Q: A tryptophan sits in a loop of the target, a protein from the Pseudomonas prophage PssSM-03. How does this nanobody meet it and the surrounding surface?

The target sequence is: MSKPFDMELFLTSVLTGSYATRQRHLRQAKVIQTAIAERWQRETPWVWQRKHVAWFLDHRLRERSDATRYYYRLTVELLVRRLEKTWFFKCQAKI

The starting nanobody is: QVQLVETGGGLVQPGGSLRLSCTASGFTAPRSVEYWVRQAPGKGLEWLSEIFVRTGTISYADSVKGRFTISRDNAKNTLYLQMNSLQPDDTAVYFCAKVEIDEGEDPKAYEYWGQGTQVTVSS

Predicted starting complex, target first:
Amino acid sequence: MSKPFDMELFLTSVLTGSYATRQRHLRQAKVIQTAIAERWQRETPWVWQRKHVAWFLDHRLRERSDATRYYYRLTVELLVRRLEKTWFFKCQAKI
Amino acid sequence: QVQLVETGGGLVQPGGSLRLSCTASGFTAPRSVEYWVRQAPGKGLEWLSEIFVRTGTISYADSVKGRFTISRDNAKNTLYLQMNSLQPDDTAVYFCAKVEIDEGEDPKAYEYWGQGTQVTVSS
């Protein structure tokens, strides 16, 4: 049988930290998923390319604070690790 | 399409061992990820372990590290989960799942699940 994509199950292997921290990562991963699906028609992380994620970080977040971009970058690192990819993105200043 | 058939579930005493098998049939994409998930009574799904088939990279949930071992026989297209030191809270329905990733001109991912096999750990 088949099941719809489940972001929480997808990230289980890489999610760590407090409940609040894990919930923030999950929320942000869903925002990333929705944005990439809307712009690129790539419905799940399994079919993402580096350029899709780079677009999100560089373009979609361009008007957001340094703190917001930093926290999304942490979530992106989890997603990339879960995909077993070696994508590198320029670091943002920490707050 | 891919079909997954699970075997090896059953009743075992605490401290015992079981080996689950999951045989895939049908076309297999070059890039795939296979994994084990369980669902205890009244609980949600718990991811346990995975293997990236092409690279052999393996991961485990902290709850099963050191007790469970994932492995694969590529010739038989069969995924295994060796479960040792089983305790009553390992009682669950165990599912195997496979994500097949088609990286052609229109990339798509397909996720297949087995029917599940019951594992019961009790005296």

A: All structures and binding outcomes here are computed, not measured. Numbering runs sequentially along each chain, without an antibody scheme.

The binder gathers Val33 from CDR1, Phe52 from CDR2, and Val99, Ile101 and Ala109 from CDR3 around that tryptophan, the target's Trp46. The binder's Glu50 forms a salt bridge with target Arg82, and its Thr57 hydrogen-bonds to target Glu84. In the nanobody framework, Trp47 rests on target Thr12 and Ser13, while Trp113 lies along the target's N-terminal stretch. Each round alters the best design so far and is compared with it.

Q: I need a binder at least as good as the starting design. Does Ala109Ser clear that bar?

A: Yes, it is predicted to surpass it, and Ser109 is carried forward. Like alanine, serine at this CDR3 position fits against target Trp46, but it also hydrogen-bonds to target Thr44. Gaining that bond for little added bulk probably explains the benefit, even though the binder's Phe52 loosens from target Leu83 and its Thr57 from target Glu84.

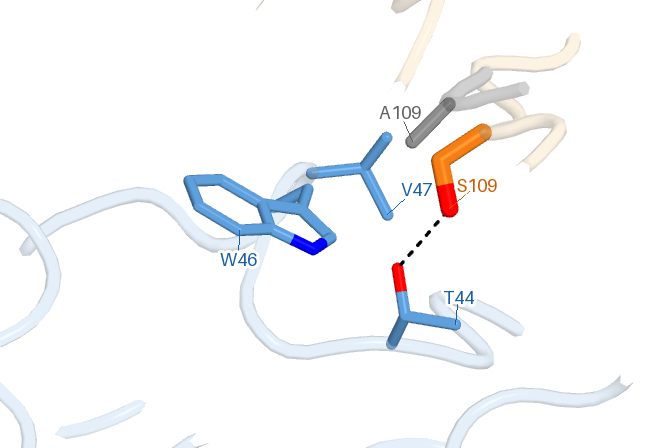
Ala109Ser is shown with the old side chain in gray, the new one in orange, and target Thr44, Trp46 and Val47 in blue. In every panel, a dashed line is a polar contact in that particular model; a bond that most other predictions lack is treated as absent in the text.

Q: Would Val99Met bind more weakly than the best design so far, or more strongly?

A: Much more weakly, the prediction says, so valine stays. Val99 in CDR3 rests against target Trp46, and with methionine the nanobody cannot be placed reliably on the target. The longer chain may not fit, though there are no dependable contacts to confirm that.

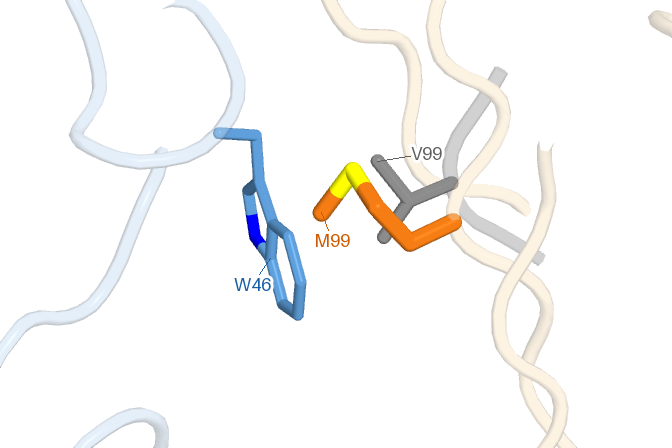
Val99Met is shown beside target Trp46.

Q: Is the Tyr112Phe variant a poorer binder?

A: No, it is modelled as equivalent, and tyrosine is retained. Either ring at this CDR3 position lies against target Ser2, which suggests that the tyrosine hydroxyl contributes little.

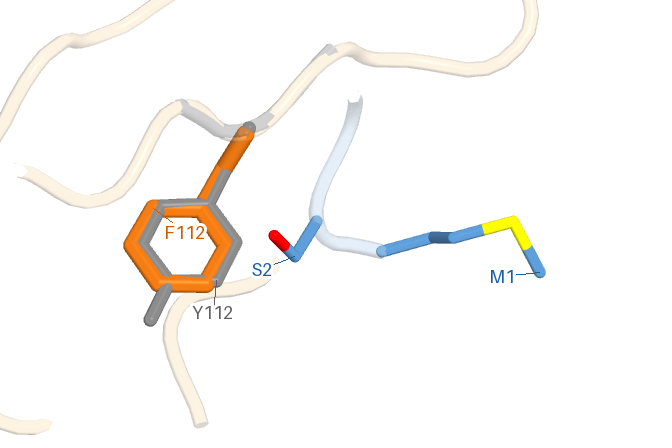
Tyr112Phe appears with target Met1 and Ser2.

Q: Does Phe52Arg with Lys108Leu represent an improvement?

A: No, predicted binding is neither better nor worse, and neither substitution is kept. Phe52 in CDR2 touches target Trp46 and Glu84. Arginine leaves the tryptophan, forms a salt bridge with target Glu84 and hydrogen-bonds to the backbone of target Leu83, but also approaches the target's positively charged Arg82. Those gains and costs may cancel. CDR3 position 108 only grazes target Val47 with either side chain, although its effect cannot be separated.

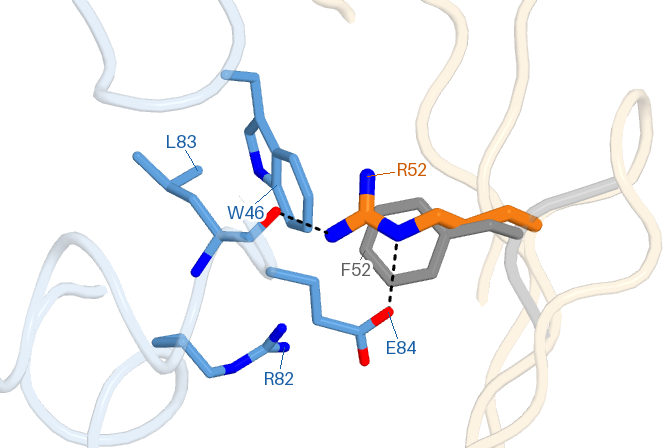
Phe52Arg is shown among target Trp46, Arg82, Leu83 and Glu84.

Q: Would you expect Phe52Lys with Pro107His to help the binder engage the target?

A: Yes, the pair is expected to help, and both are carried forward. Lys52 trades the ring's packing for a salt bridge with target Glu84, without arginine's close approach to target Arg82. In CDR3, His107 keeps proline's contact with target Arg42 but gives up target Val47. The charge pairing is a plausible reason, though this round isolates neither substitution.

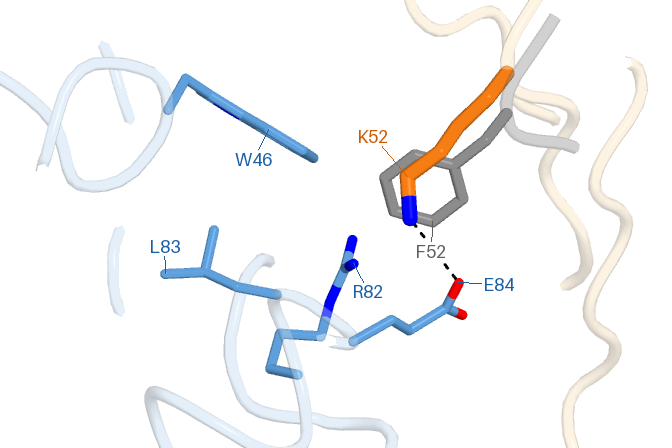
Phe52Lys is shown among target Trp46, Arg82, Leu83 and Glu84.

Q: Is His107Pro with Ser109Ala at least as good as the best design so far?

A: No, it is predicted to fall short, so His107 and Ser109 remain. Proline recovers the contact with target Val47 while staying on target Arg42. Alanine still touches target Trp46 but cannot hydrogen-bond to target Thr44. Losing that bond is the likely cost, in keeping with the first round, although proline may contribute.

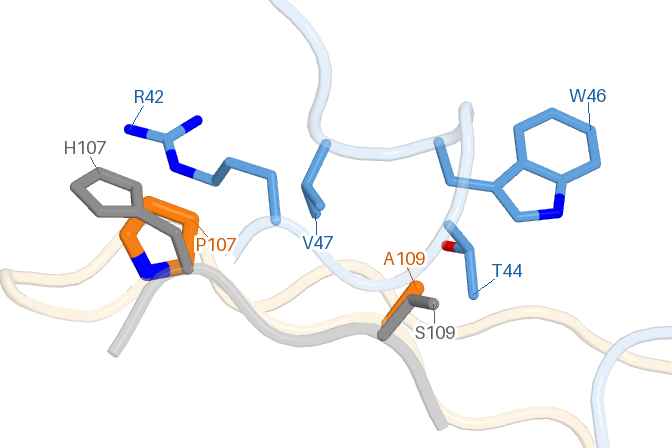
Ser109Ala and His107Pro appear with target Arg42, Thr44, Trp46 and Val47.

Q: Would Lys52Tyr with His107Asp make binding weaker or stronger?

A: Far weaker, by the prediction, and both are dropped. Tyr52 lies against target Glu84 and hydrogen-bonds to the backbone of target Leu83, but lysine's salt bridge is gone. Asp107 keeps touching target Arg42, adds a salt bridge to it and reaches target Val47. Elsewhere, binder Tyr112 comes off target Ser2. These mixed changes do not readily explain so large a loss.

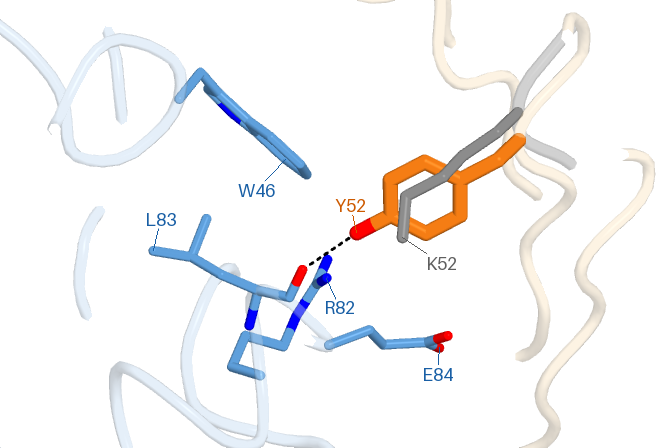
Lys52Tyr is shown with target Trp46, Arg82, Leu83 and Glu84.

Q: Does Ser109Glu make a poorer binder?

A: Yes, a far poorer one in the prediction, so serine stays. Ser109 bonds to target Thr44 while tucked against target Trp46, whereas the glutamate variant has no trustworthy bound arrangement. A spot that accepts alanine and serine may be too tight for a longer, charged side chain.

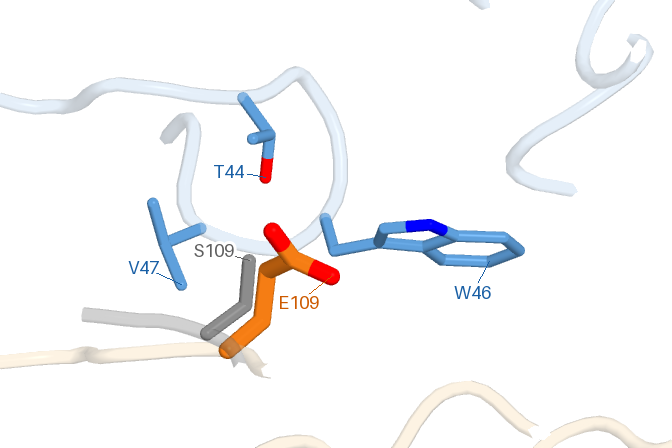
Ser109Glu appears beside target Thr44, Trp46 and Val47.

Q: Is Val99Ile an improvement?

A: No, it is a predicted regression, and valine is kept. Both side chains contact target Trp46, so the contacts alone do not explain it. Taken with methionine, the result suggests that even one extra carbon crowds this position.

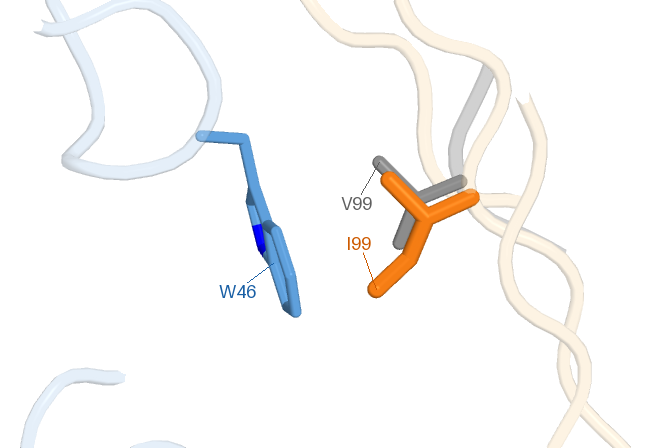
Val99Ile is shown next to target Trp46.

Q: Would you expect Val99Ala to help?

A: No, modelled engagement seems unaffected, and valine remains. Alanine still touches target Trp46, and the binder's Glu111 gains a hydrogen bond to that tryptophan. Position 99 apparently tolerates shrinking better than growing, perhaps because the new bond offsets the smaller hydrophobic surface.

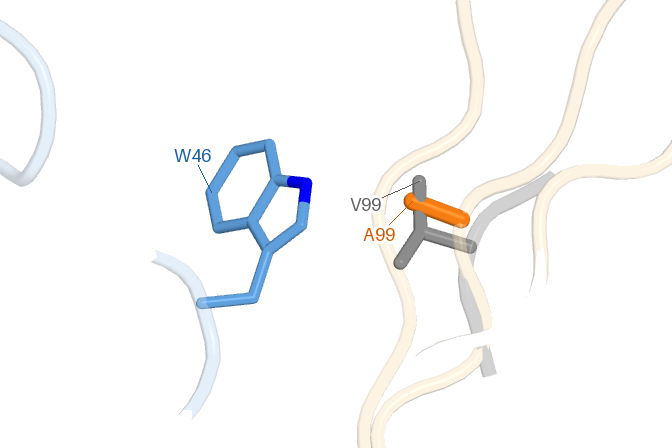
Val99Ala is shown next to target Trp46.

Q: Does Val99Met with Tyr112Ser at least match the best design so far?

A: No, it is predicted to fall far short, and neither is kept. Methionine does contact target Trp46 here, but binder Ser109 comes away from that ring, and binder Glu111 loses its backbone hydrogen bond with target Lys3. Ser112 gives up tyrosine's contact with target Ser2 and merely brushes target Met1. Methionine is the likelier culprit given its result alone, possibly by displacing nearby CDR3 residues.

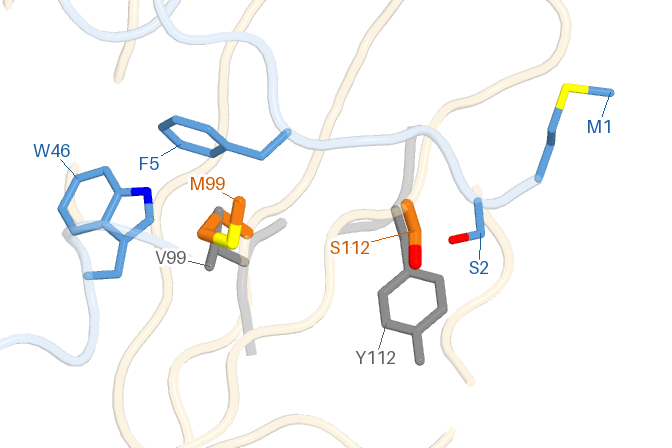
Val99Met and Tyr112Ser appear with target Met1, Ser2, Phe5 and Trp46.

Q: Would Tyr112Gln bind more weakly or more strongly?

A: Probably neither, as computed binding is roughly equal, and tyrosine stays. Glutamine preserves the contact with target Ser2 and adds a hydrogen bond to its backbone. An aromatic ring seems unnecessary here, and the new bond may do little more than replace one with water.

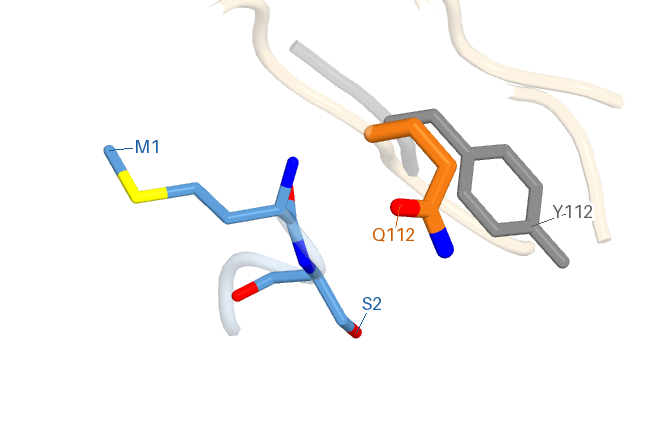
Tyr112Gln is shown with target Met1 and Ser2.

Q: Is the variant with Val33Thr and Lys52Gly a poorer binder?

A: Yes, it is predicted to be poorer and is set aside. In CDR1, threonine resembles valine in shape and still meets target Trp46. Gly52 loses the salt bridge with target Glu84 and makes no lasting contact, though binder Thr57 settles against that glutamate. The missing charge pair may be responsible, but so may the added polarity beside the tryptophan.

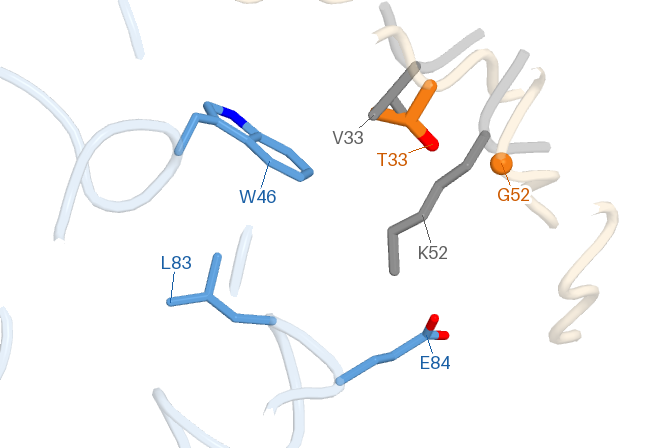
Val33Thr and Lys52Gly appear with target Trp46, Leu83 and Glu84.

Q: Does Lys52Asn with Glu111Met improve binding?

A: No, the prediction is a regression, so neither is adopted. Short, neutral Asn52 only skims target Glu84, where lysine makes a salt bridge. In CDR3, Met111 retains the backbone bond with target Lys3 and adds contact with target Leu9. The binder's Tyr35 and Trp47 also reach that leucine, and its Tyr35 bonds to target Arg82, but its Trp113 loses the backbone bond with target Met1. The additions apparently fail to repay the losses.

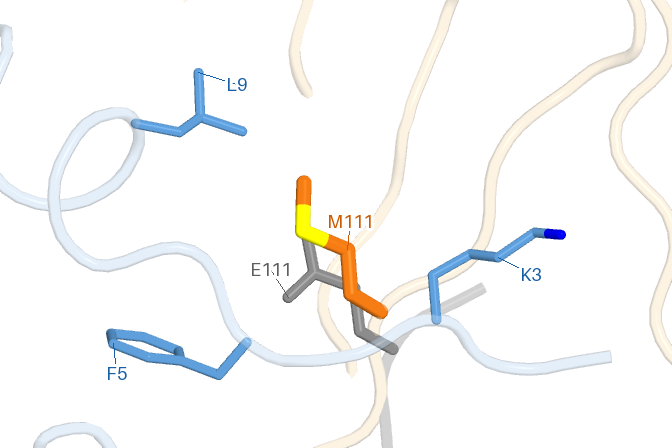
Glu111Met is shown with target Lys3, Phe5 and Leu9.

Q: Should Ala29Phe with Thr57Arg help the binder engage?

A: Yes, it is expected to help, and both are carried forward. Thr57 in CDR2 scarcely reaches target Glu84 by this stage, whereas arginine lies against it and forms a salt bridge. Binder Arg31 also gains a hydrogen bond to the backbone of target Trp46. CDR1 position 29 makes no stable target contact before or after. Arginine offers the more direct explanation, but phenylalanine could act through the shape of its loop.

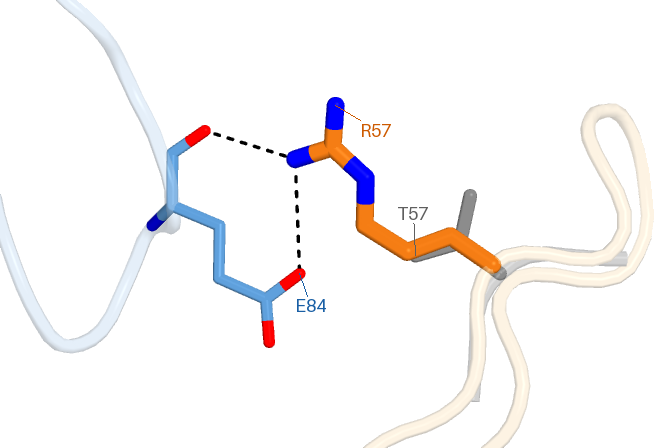
Thr57Arg is shown beside target Glu84.

Q: With Arg57 in the binder, does Lys52Tyr alone clear the bar?

A: No, it is predicted to fall short, and lysine stays. Tyrosine rests against target Trp46 and Glu84 and hydrogen-bonds to target Arg82, including its backbone, but forfeits the salt bridge. This single substitution suggests that lysine's pairing with target Glu84 is worth more than those neutral contacts.

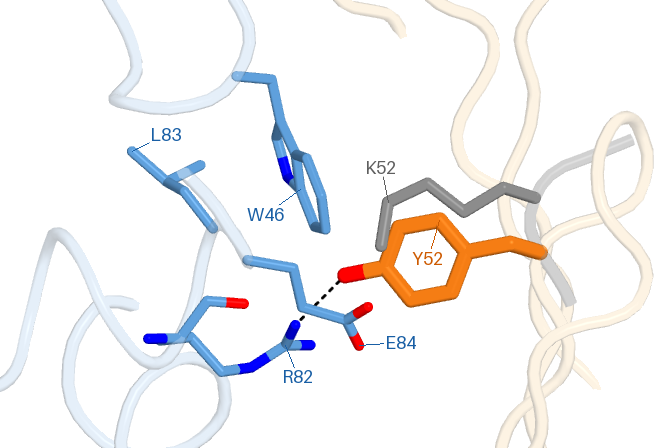
Lys52Tyr appears among target Trp46, Arg82, Leu83 and Glu84.

Q: Would Ser59Tyr weaken binding or strengthen it?

A: Probably neither, since the predictions are about level, and serine is retained. Ser59 in CDR2 hardly meets target Glu84, while tyrosine touches it and donates a hydrogen bond. With binder Lys52 and Arg57 already there, the glutamate may have little to gain from another partner.

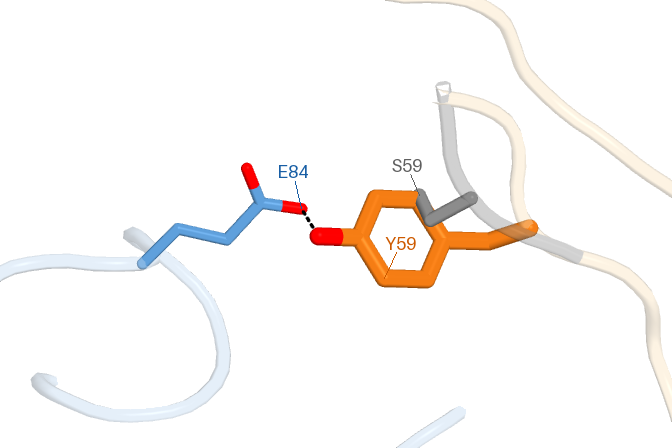
Ser59Tyr is shown beside target Glu84.

Q: Is the variant with Arg31Leu and Ile101Glu a poorer binder?

A: Yes, it is predicted to be far poorer, and both are discarded. In CDR1, Arg31 bonds to the backbone of target Trp46 despite sitting near the like charge of target Lys85, and in CDR3, Ile101 leans on the same tryptophan. The variant has no reliable placement, so its contacts are unknown. Removing the hydrogen bond, putting a charge in a hydrophobic contact, or both could be responsible.

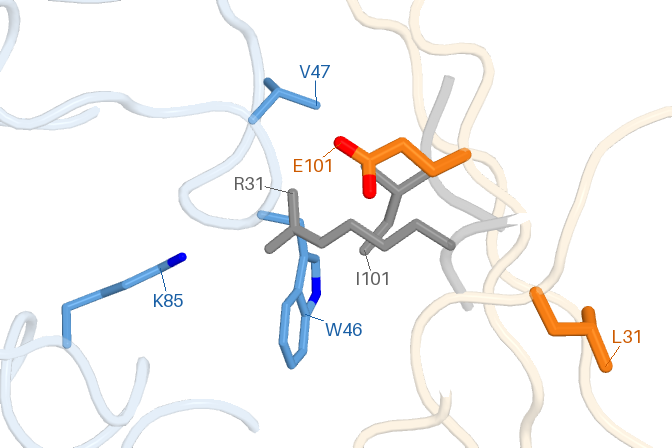
Ile101Glu and Arg31Leu are laid onto the earlier design's pose, with target Trp46, Val47 and Lys85.

Q: Which design is best overall?

A: It is the one carrying Ala29Phe, Phe52Lys, Thr57Arg, Pro107His and Ala109Ser. It is predicted to bind far better than the start, and its interface is modelled with confidence.

Its sequence is: QVQLVETGGGLVQPGGSLRLSCTASGFTFPRSVEYWVRQAPGKGLEWLSEIKVRTGRISYADSVKGRFTISRDNAKNTLYLQMNSLQPDDTAVYFCAKVEIDEGEDHKSYEYWGQGTQVTVSS

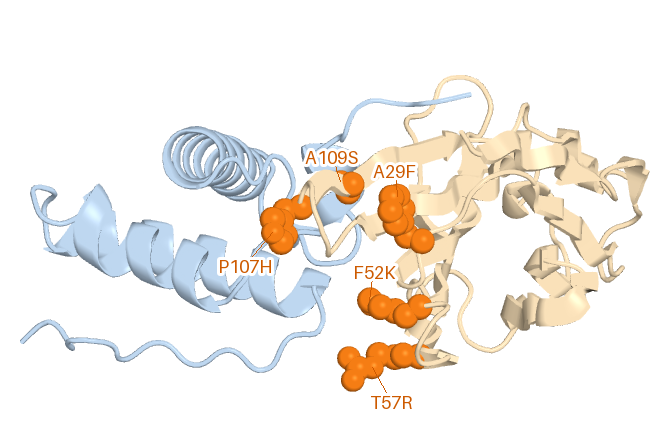
The whole final complex is shown with the target in pale blue, the binder in pale orange, and the side chains that differ from the start as orange spheres.

Q: What does this target want from a binder?

A: The predictions favor a close, mostly hydrophobic fit around target Trp46, supplied by binder Val33, Val99 and Ile101. Binder position 99 suits valine or alanine, and position 109 suits serine, which is small yet can bond to target Thr44. The binder's Arg31 holds the tryptophan's backbone, and its His107 rests on target Arg42.

Facing target Glu84, they favor positive charge from binder Lys52 and Arg57, with the firmer evidence for lysine, while binder Glu50 pairs with target Arg82. The binder's Glu111 and Trp113 hold the target's N-terminus through backbone hydrogen bonds, and position 112 between them accepts tyrosine, phenylalanine or glutamine.

The predictions argue against enlarging binder position 99, placing glutamate at 109, swapping Lys52 for a neutral residue, or combining Arg31Leu with Ile101Glu. Extra contacts alone often bring no predicted gain, so side chains are best chosen to fit the space around the target's tryptophan and complement the charge of its Glu84.